Biochemist: An arginine on a helix stands out at this site on primosomal replication protein N from Saezia sanguinis. The binder is a nanobody, numbered sequentially along its chain, as is the target.

Target: MNAIDTIGPGQGVNQCHLQARIESLGSDRYTPAGILALDLVLAHQSSQMELGSSRQVVLSIKAVAFGEVAQKLRLADMQSVYVFDGFLASRGRTQQVILHISDFQSV

Starting nanobody: QVQLVESGGGLVQAGGSLRLSCAASGSTSGINVMGWYRQAPGKQRELVAAIARDGEAKYADSVKGRFTLSRDNAKNTVYLQMNSLKPEDTAVYYCNVRIGKQYWGQGTQVTVSS

The two are predicted to dock like this:
């Protein structure tokens, strides 16, 4: 039995908390099971301390939401800032990182 | 590549009604969400209502029960029926459509006199 075989559901730390605005919000998609899926791009800006100096951080990250979270996001105010919670994963077998949104809340 | 034509704004007495329309033209394939924002003098622009292609709509708390949003998907047109208007509804109303990013109309003035 190797280490990969012992990793069960919910094992391994992978949590992302990101303050961002919704930069783009894709068209509704549906999984084969009929679950709503939304593709997003999130825009983040912050000031971070690194080695005692302030660094401006600007990034965009692709994201996805499913089900109830997607339903709430499809009509969300794109002018507002939210904190997005979720986990990071690769898009298919690519090196592209996608944020899977588990929840979001107004700032 | 999308053009938004707003109409229906104007001056109305408190308690009155107006119906705003916004027709999208040009590169309209992919419009998913249509709706309205408003901006009063000295205030930030705020979402009034938004509607998905399937007819599900969301309203700001301040307008629930008084405003009704609908859309005609064949004409790519969204309508905002505004009833029981109050002076605090006075603002420039902006049509908003989402094709990934947001696109905005030029705005139409709604003025509600007491």
């Amino acid at each position: 039995m190797n280490a990969i075989d012992t990793i069960g559901p919910g094992q391994g730390v992978n949590q992302c908390h990101l303050q961002a605005r919704i930069e783009s919000l894709g068209s509704d998609r549906y999984t084969p099971a009929g679950i709503l899926a939304l593709d997003l791009v999130l825009a983040h800006q912050s000031s971070q301390m690194e080695l005692g100096s302030s660094r401006q951080v600007v990034l965009s990250i692709k994201a996805v939401a499913f089900g109830e979270v997607a339903q709430k996001l499809r009509l969300a105010d794109m002018q507002s800032v939210y904190v997005f919670d979720g986990f990071l994963a690769s898009r298919g077998r690519t090196q592209q990182v996608i944020l899977h949104i588990s929840d979001f809340q107004s700032v | 590549q999308v053009q938004l034509v707003e109409s229906g704004g104007g001056l109305v007495q408190a308690g009155g009604s107006l119906r705003l329309s916004c027709a999208a033209s040009g590169s309209t394939s992919g419009i998913n969400v249509m709706g309205w924002y408003r901006q009063a003098p000295g205030k930030q622009r705020e979402l009034v209502a938004a509607i998905a292609r399937d007819g599900e709509a969301k309203y700001a708390d301040s307008v629930k029960g008084r405003f009704t949003l609908s859309r005609d998907n064949a004409k790519n047109t969204v309508y905002l029926q505004m009833n029981s208007l109050k002076p605090e509804d006075t603002a420039v109303y902006y049509c908003n459509v989402r094709i990934g990013k947001q696109y905005w109309g030029q705005g139409t003035q709604v003025t509600v006199s007491s």

How do they meet?

Structural biologist: That arginine, target R74, forms salt bridges with binder D54 and E56 in CDR2. Beside it, target L75 lies against binder V33, E56 and K58. The framework meets target D77 and Q79, while CDR3 reaches L25, A76 and M78. These structures and outcomes are model predictions, and experiments could show otherwise.

Biochemist: The first design makes binder changes N32->Q in CDR1 and G100->D in CDR3. N32 rests against target S27, and G100 shares a backbone hydrogen bond with target L25. Does binding survive intact?

Structural biologist: Yes, and it is predicted to improve. Q32 keeps S27 and adds a hydrogen bond to the target's D28 backbone, perhaps through its longer reach. D100 keeps the L25 bond, and binder R98 trades the backbone of A76 for that of G26. This design alone cannot divide the credit. Both changes enter the parent sequence, our best so far, on which each new design builds.

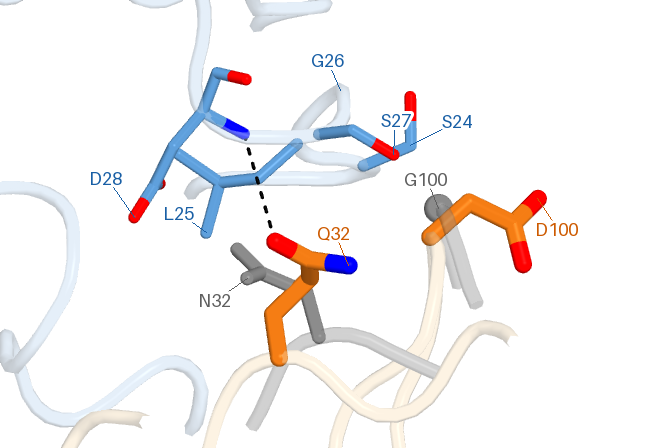
G100->D and N32->Q near target S24 to D28, with old side chains gray, new ones orange and target residues blue. Only one of the repeated predictions is pictured each time, with dashes for its possible hydrogen bonds; the text follows the consensus of the predictions, so the two can differ.

Biochemist: Binder A57 in CDR2 grazes target L75, and D100 bonds to the L25 backbone. In what direction, if any, would A57->V with D100->L move binding?

Structural biologist: Sharply downward, in the prediction. Both contacts persist, and new hydrogen bonds even join binder E56 to target Q71 and R98 to the L25 backbone. The contacts don't explain the loss, and either change could be responsible.

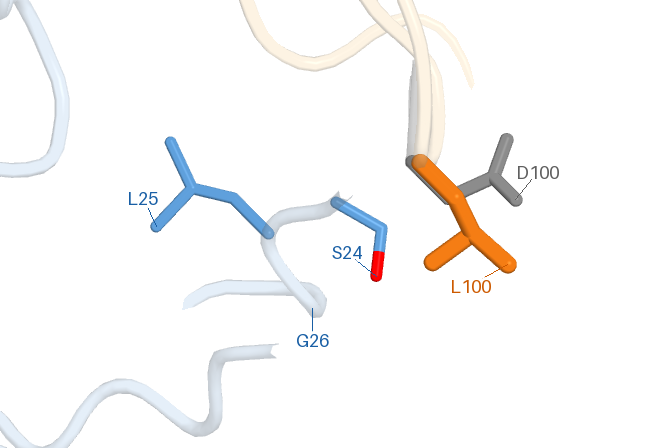
D100->L beside target S24, L25 and G26.

Biochemist: In CDR3, R98 lies against target L25 and M78 and hydrogen-bonds to the G26 and R74 backbones, while I99 brushes L25. Describe the effect of R98->D with I99->L.

Structural biologist: Predicted affinity falls steeply, and the model cannot place the binder reliably. Aspartate is short and cannot donate hydrogen bonds to backbone carbonyls as arginine can, a plausible cause, although I99->L may contribute.

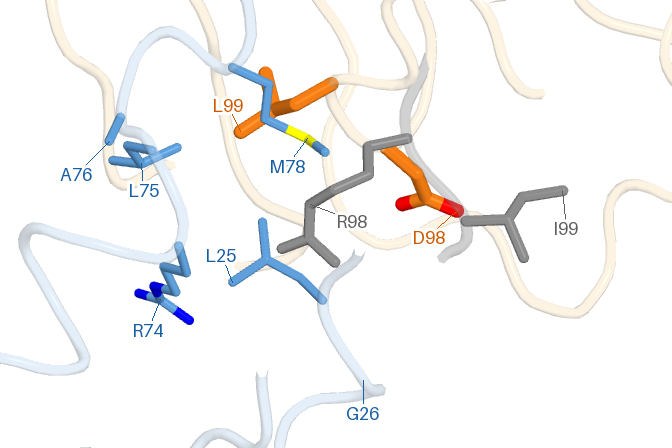
R98->D and I99->L overlaid on the parent pose, near target L25, G26, R74 and M78.

Biochemist: Binder Q32 touches target S27 and bonds to the D28 backbone. Does reverting it, Q32->N, improve affinity?

Structural biologist: No, predicted affinity drops heavily. N32 touches and hydrogen-bonds to S27, but the D28 bond is gone. The amide is the same, one methylene closer to the chain, so reach probably matters. This also suggests that Q32 contributed to the first design's gain.

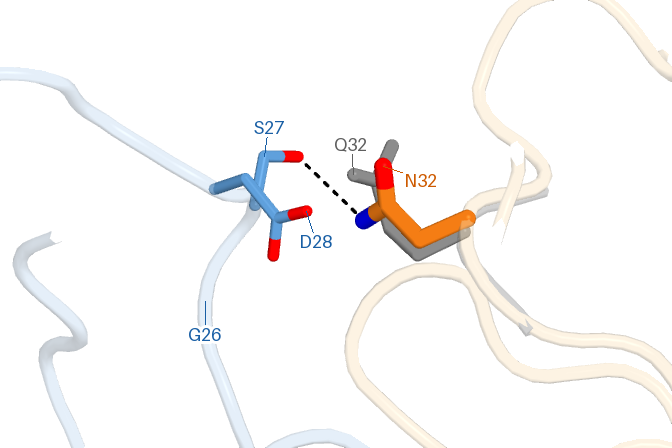
Q32->N beside target G26, S27 and D28.

Biochemist: Back to binder R98, which spans target L25, G26, R74 and M78. Does binding survive R98->W intact?

Structural biologist: No, it is predicted to weaken greatly, with no dependable pose. Tryptophan offers plenty of surface for leucine and methionine, but its rigid ring has just one hydrogen bond donor and probably cannot bridge two stretches of backbone.

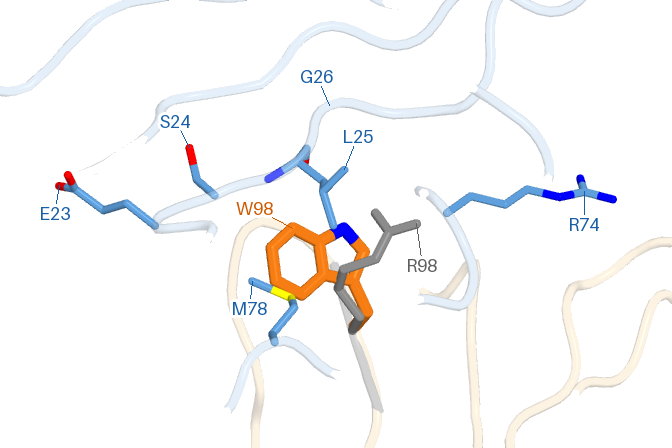
R98->W overlaid on the parent pose, near target L25, G26, R74 and M78.

Biochemist: Binder E56 pairs with target R74 and leans on L75, and R98 has those same contacts. Which way would E56->G with R98->Y move binding?

Structural biologist: Far downward, by prediction, and the binder's placement becomes uncertain. Glycine cannot form the salt bridge, and tyrosine lacks arginine's several donors. Either could hurt, so the value of E56 alone stays unknown.

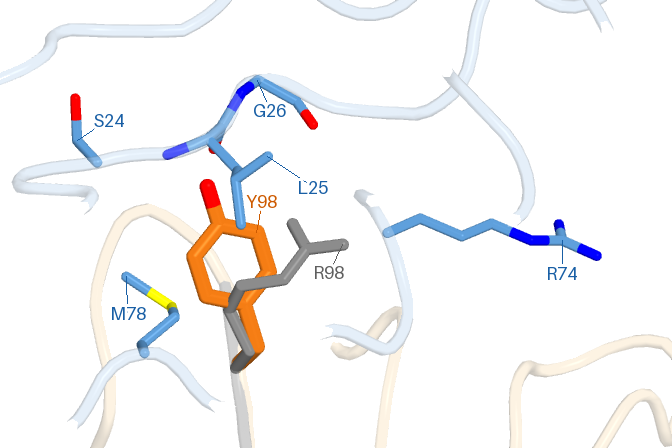
R98->Y overlaid on the parent pose, near target L25, G26, R74 and M78.

Biochemist: Describe what Q32->H does to affinity, given that the binder's glutamine contacts target S27 and D28.

Structural biologist: Predicted affinity falls. H32 stays against S27 but loses the D28 bond, and new bonds from E56 to target Q71 and R98 to the L25 backbone apparently don't compensate. Like asparagine, histidine seems unable to put a donor where glutamine does.

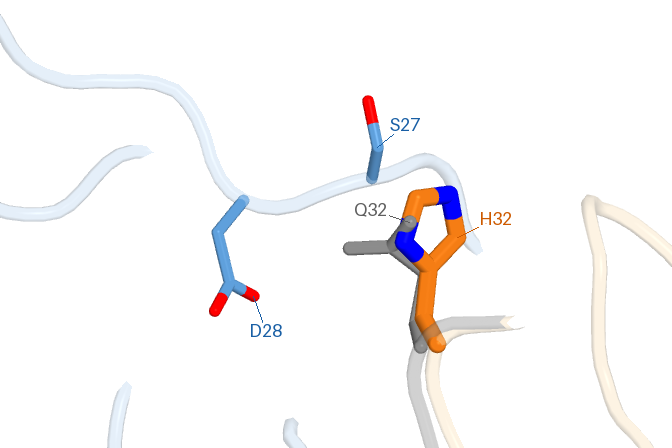
Q32->H beside target S27 and D28.

Biochemist: Binder D54 forms a salt bridge with target R74. Does D54->E improve affinity?

Structural biologist: No, computed affinity drops, though the salt bridge survives. Target D28 gains contact with Q32 and a salt bridge with R98, and binder L47's backbone bonds to target D77. But binder Y37 loses both its bond and its packing with D77, and R98 lets go of the R74 backbone. The longer acid may shift the whole binder.

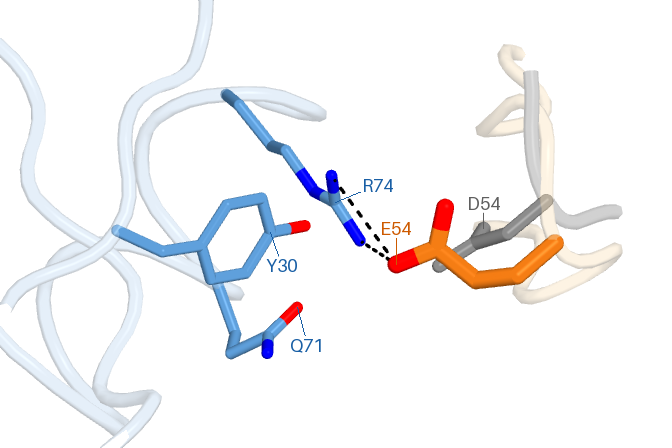
D54->E near target Y30, Q71 and R74.

Biochemist: Binder D100 meets target L25 backbone to backbone. Does binding survive the charge reversal D100->R?

Structural biologist: Yes, and the prediction improves. The backbone bond stays, and R98 adds one to the L25 backbone. Positive charge may suit a strand carrying target E23, but no salt bridge appears, and R98's extra bond also arose in weaker designs, so the cause is uncertain. R100 joins the parent sequence.

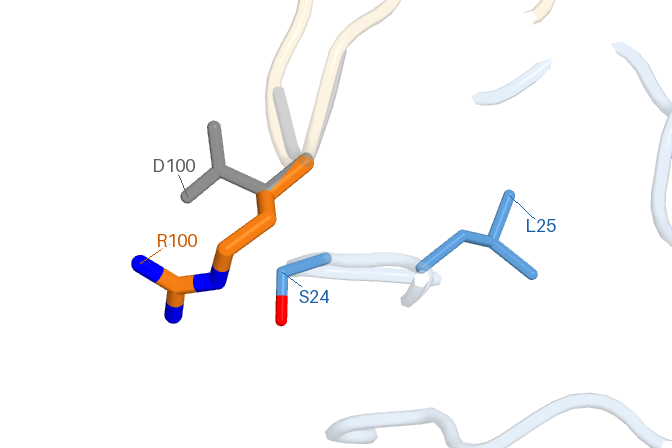
D100->R beside target S24 and L25.

Biochemist: With D54 paired to target R74 and R100 bonded to L25, in what direction would D54->N plus R100->H move binding?

Structural biologist: Downward, the model predicts. H100 keeps the backbone bond, but neutral N54 only skims R74. Losing the salt bridge is a likely cost, though it can't be separated from losing the binder's arginine.

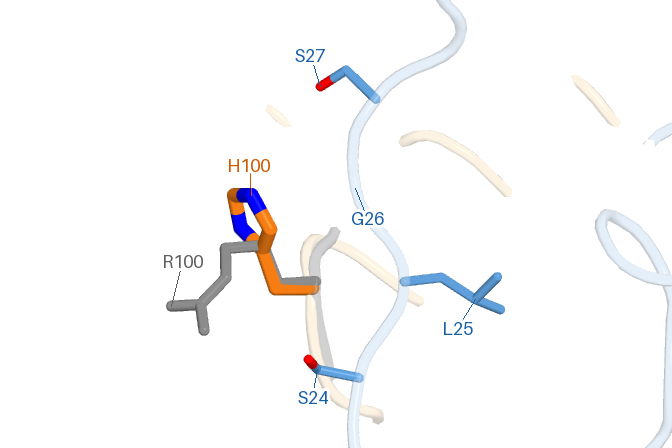
R100->H beside target S24, L25, G26 and S27.

Biochemist: Binder K101 in CDR3 has only glancing contact with target E23 and S24. Describe the effect of K101->Y.

Structural biologist: Predicted affinity falls, even though tyrosine lies more fully against both. An aromatic ring may gain little on this polar patch, while giving up lysine's attraction to E23.

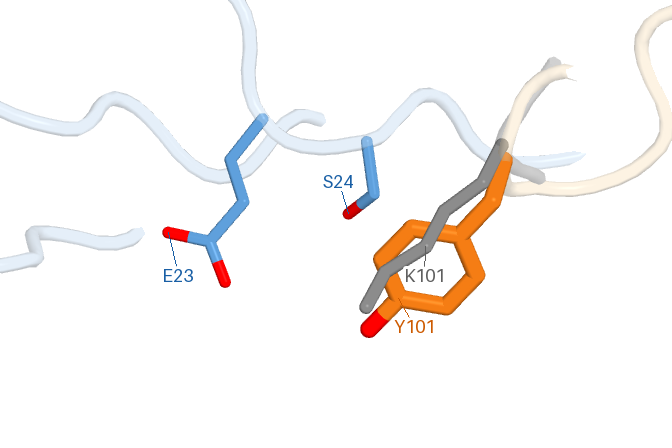
K101->Y beside target E23 and S24.

Biochemist: In CDR2, A50 grazes target L75 and K58 rests on it. Does A50->G with K58->F improve affinity?

Structural biologist: No, predicted affinity drops a long way. G50 still grazes L75 and F58 sits against it, but Y37 leaves target Q79, and R98 loses its L25 and G26 bonds. The ring might displace the binder, or glycine might loosen CDR2; this design can't distinguish them.

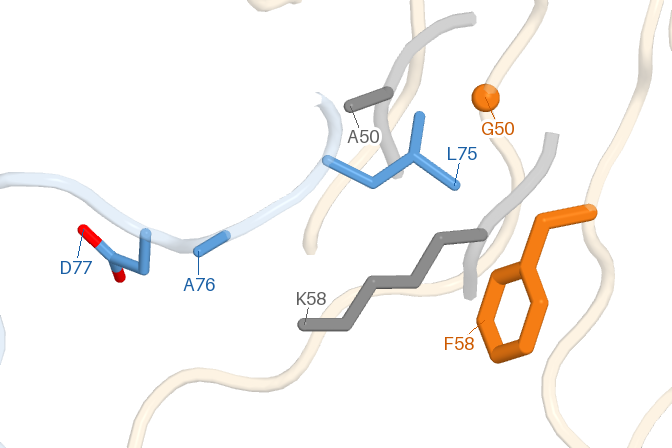
K58->F and A50->G near target L75, A76 and D77.

Biochemist: D54 pairs with target R74, and R98 now bonds to the L25, G26 and R74 backbones while touching L25 and M78. Does binding survive D54->E with R98->Q?

Structural biologist: No, it is predicted to weaken severely, leaving no trustworthy pose. D54->E was unfavorable alone in an earlier parent sequence, and shorter, neutral glutamine probably adds to the damage by failing to span three backbone sites.

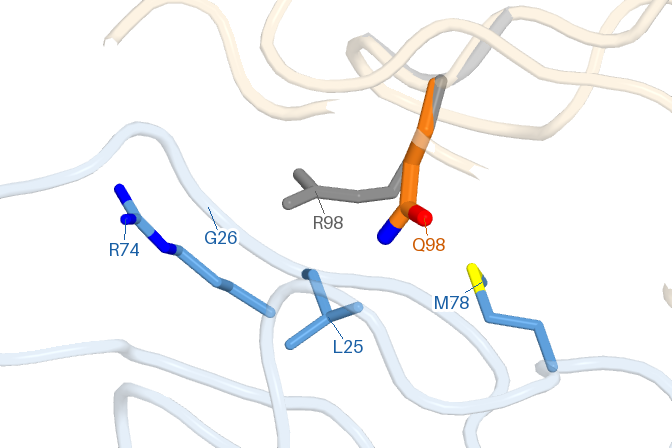
R98->Q overlaid on the parent pose, near target L25, G26, R74 and M78.

Biochemist: Which way would R98->N alone move binding, starting from those three backbone bonds and the contact with target L25 and M78?

Structural biologist: Steeply downward in the model, again without a settled pose. Asparagine can donate hydrogen bonds but is much shorter. Taken with tryptophan, this suggests the position needs length, flexibility and several donors together, and perhaps the charge.

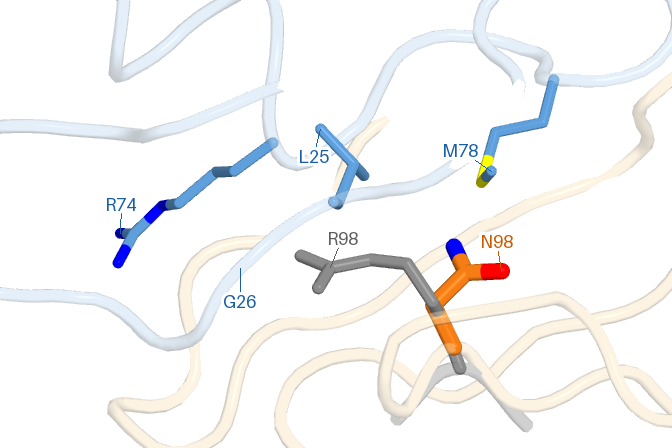
R98->N near target L25, G26, R74 and M78.

Biochemist: Binder A52 in CDR2 lightly touches target R74 and L75. Describe the effect of A52->I.

Structural biologist: Predicted affinity falls sharply. Isoleucine presses against L75, but R98 loses its G26 and R74 bonds. The branched side chain may act as a wedge, holding the binder off the target.

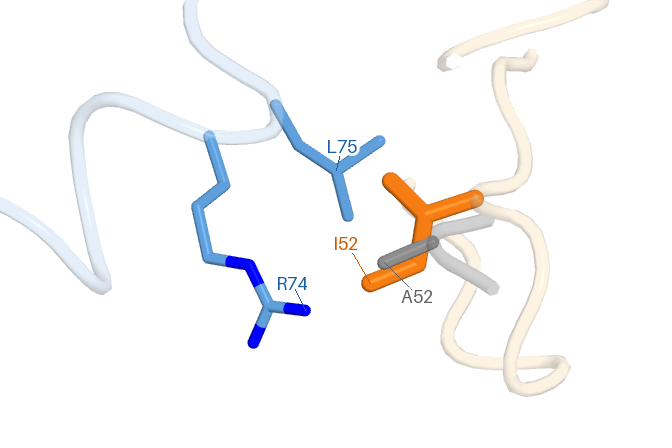
A52->I beside target R74 and L75.

Biochemist: Binder I99 just brushes target L25. Does I99->L by itself improve affinity?

Structural biologist: No, computed affinity drops. Leucine makes equally little contact, while neighboring R98 loses its G26 bond. Isoleucine's branching near the backbone may help shape CDR3 and aim R98.

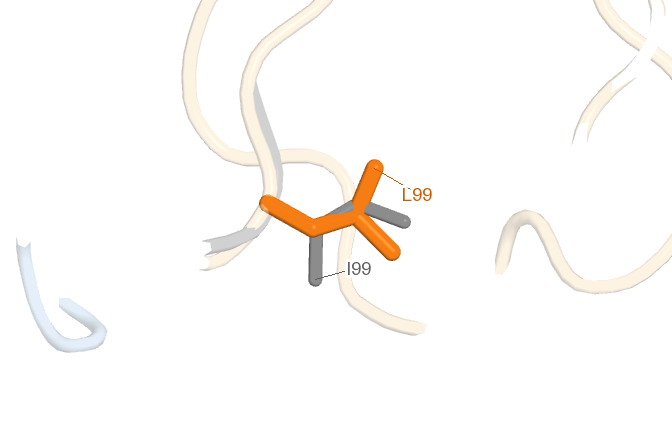
I99->L in the binder, with no target residue close enough to be drawn.

Biochemist: D54 pairs with target R74, and K58 lies on L75. Does binding survive D54->E with K58->I?

Structural biologist: No, it is predicted to weaken greatly, and no reliable pose emerges. The loss exceeds that of D54->E alone in the earlier parent sequence, so exchanging a flexible, charged lysine for a branched hydrophobe may add to it, though that change is never isolated.

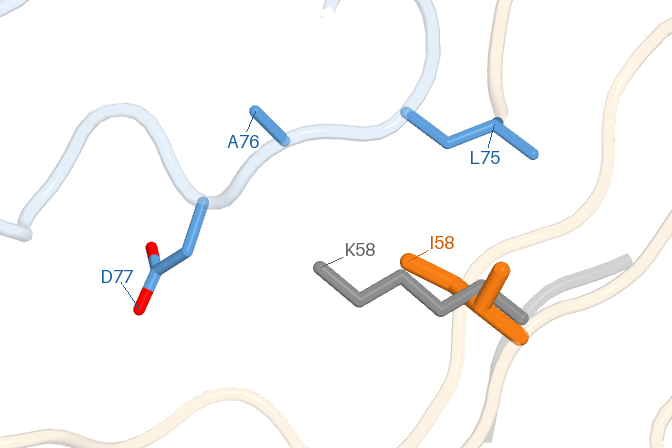
K58->I near target L75, A76 and D77.

Biochemist: Which design comes out best overall?

Structural biologist: The one carrying N32->Q and G100->R, the latter by way of aspartate. It is predicted to bind better than the start, with a confidently modelled interface.

Final nanobody: QVQLVESGGGLVQAGGSLRLSCAASGSTSGIQVMGWYRQAPGKQRELVAAIARDGEAKYADSVKGRFTLSRDNAKNTVYLQMNSLKPEDTAVYYCNVRIRKQYWGQGTQVTVSS

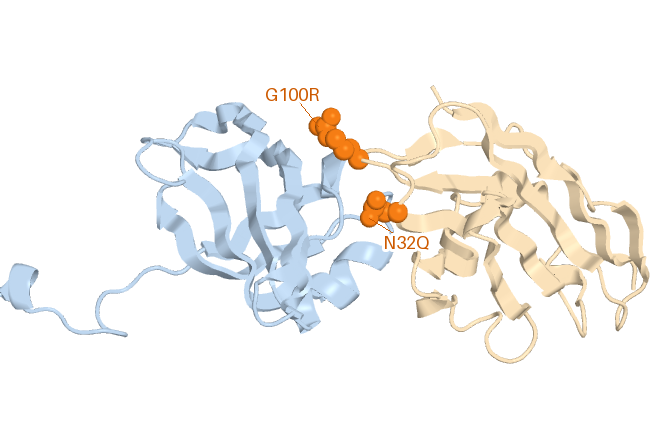
The whole final complex, with the target pale blue, the binder pale orange and side chains that differ from the start as orange spheres.

Biochemist: So what does this target want from a binder?

Structural biologist: The predictions favor arginine at binder position 98, bonding to the target's L25, G26 and R74 backbones and lying against L25 and M78. They favor glutamine at 32 to reach the D28 backbone, and acids facing R74, with aspartate preferred at 54 and glutamate retained at 56. Position 100 bonds through its backbone with every residue tried, and arginine is in the best design. Isoleucine is preferred at 99 and lysine at 101.

V33 and K58 cover target L75, Y37 and L47 meet D77, Q102 touches M78, and Y37, Q102 and W104 meet Q79, though none of these is changed alone. The predictions argue against replacing R98, shortening Q32, lengthening D54, or adding hydrophobic bulk near L75, most clearly at 52. Extra packing seems a poor trade when it costs R98 its backbone bonds.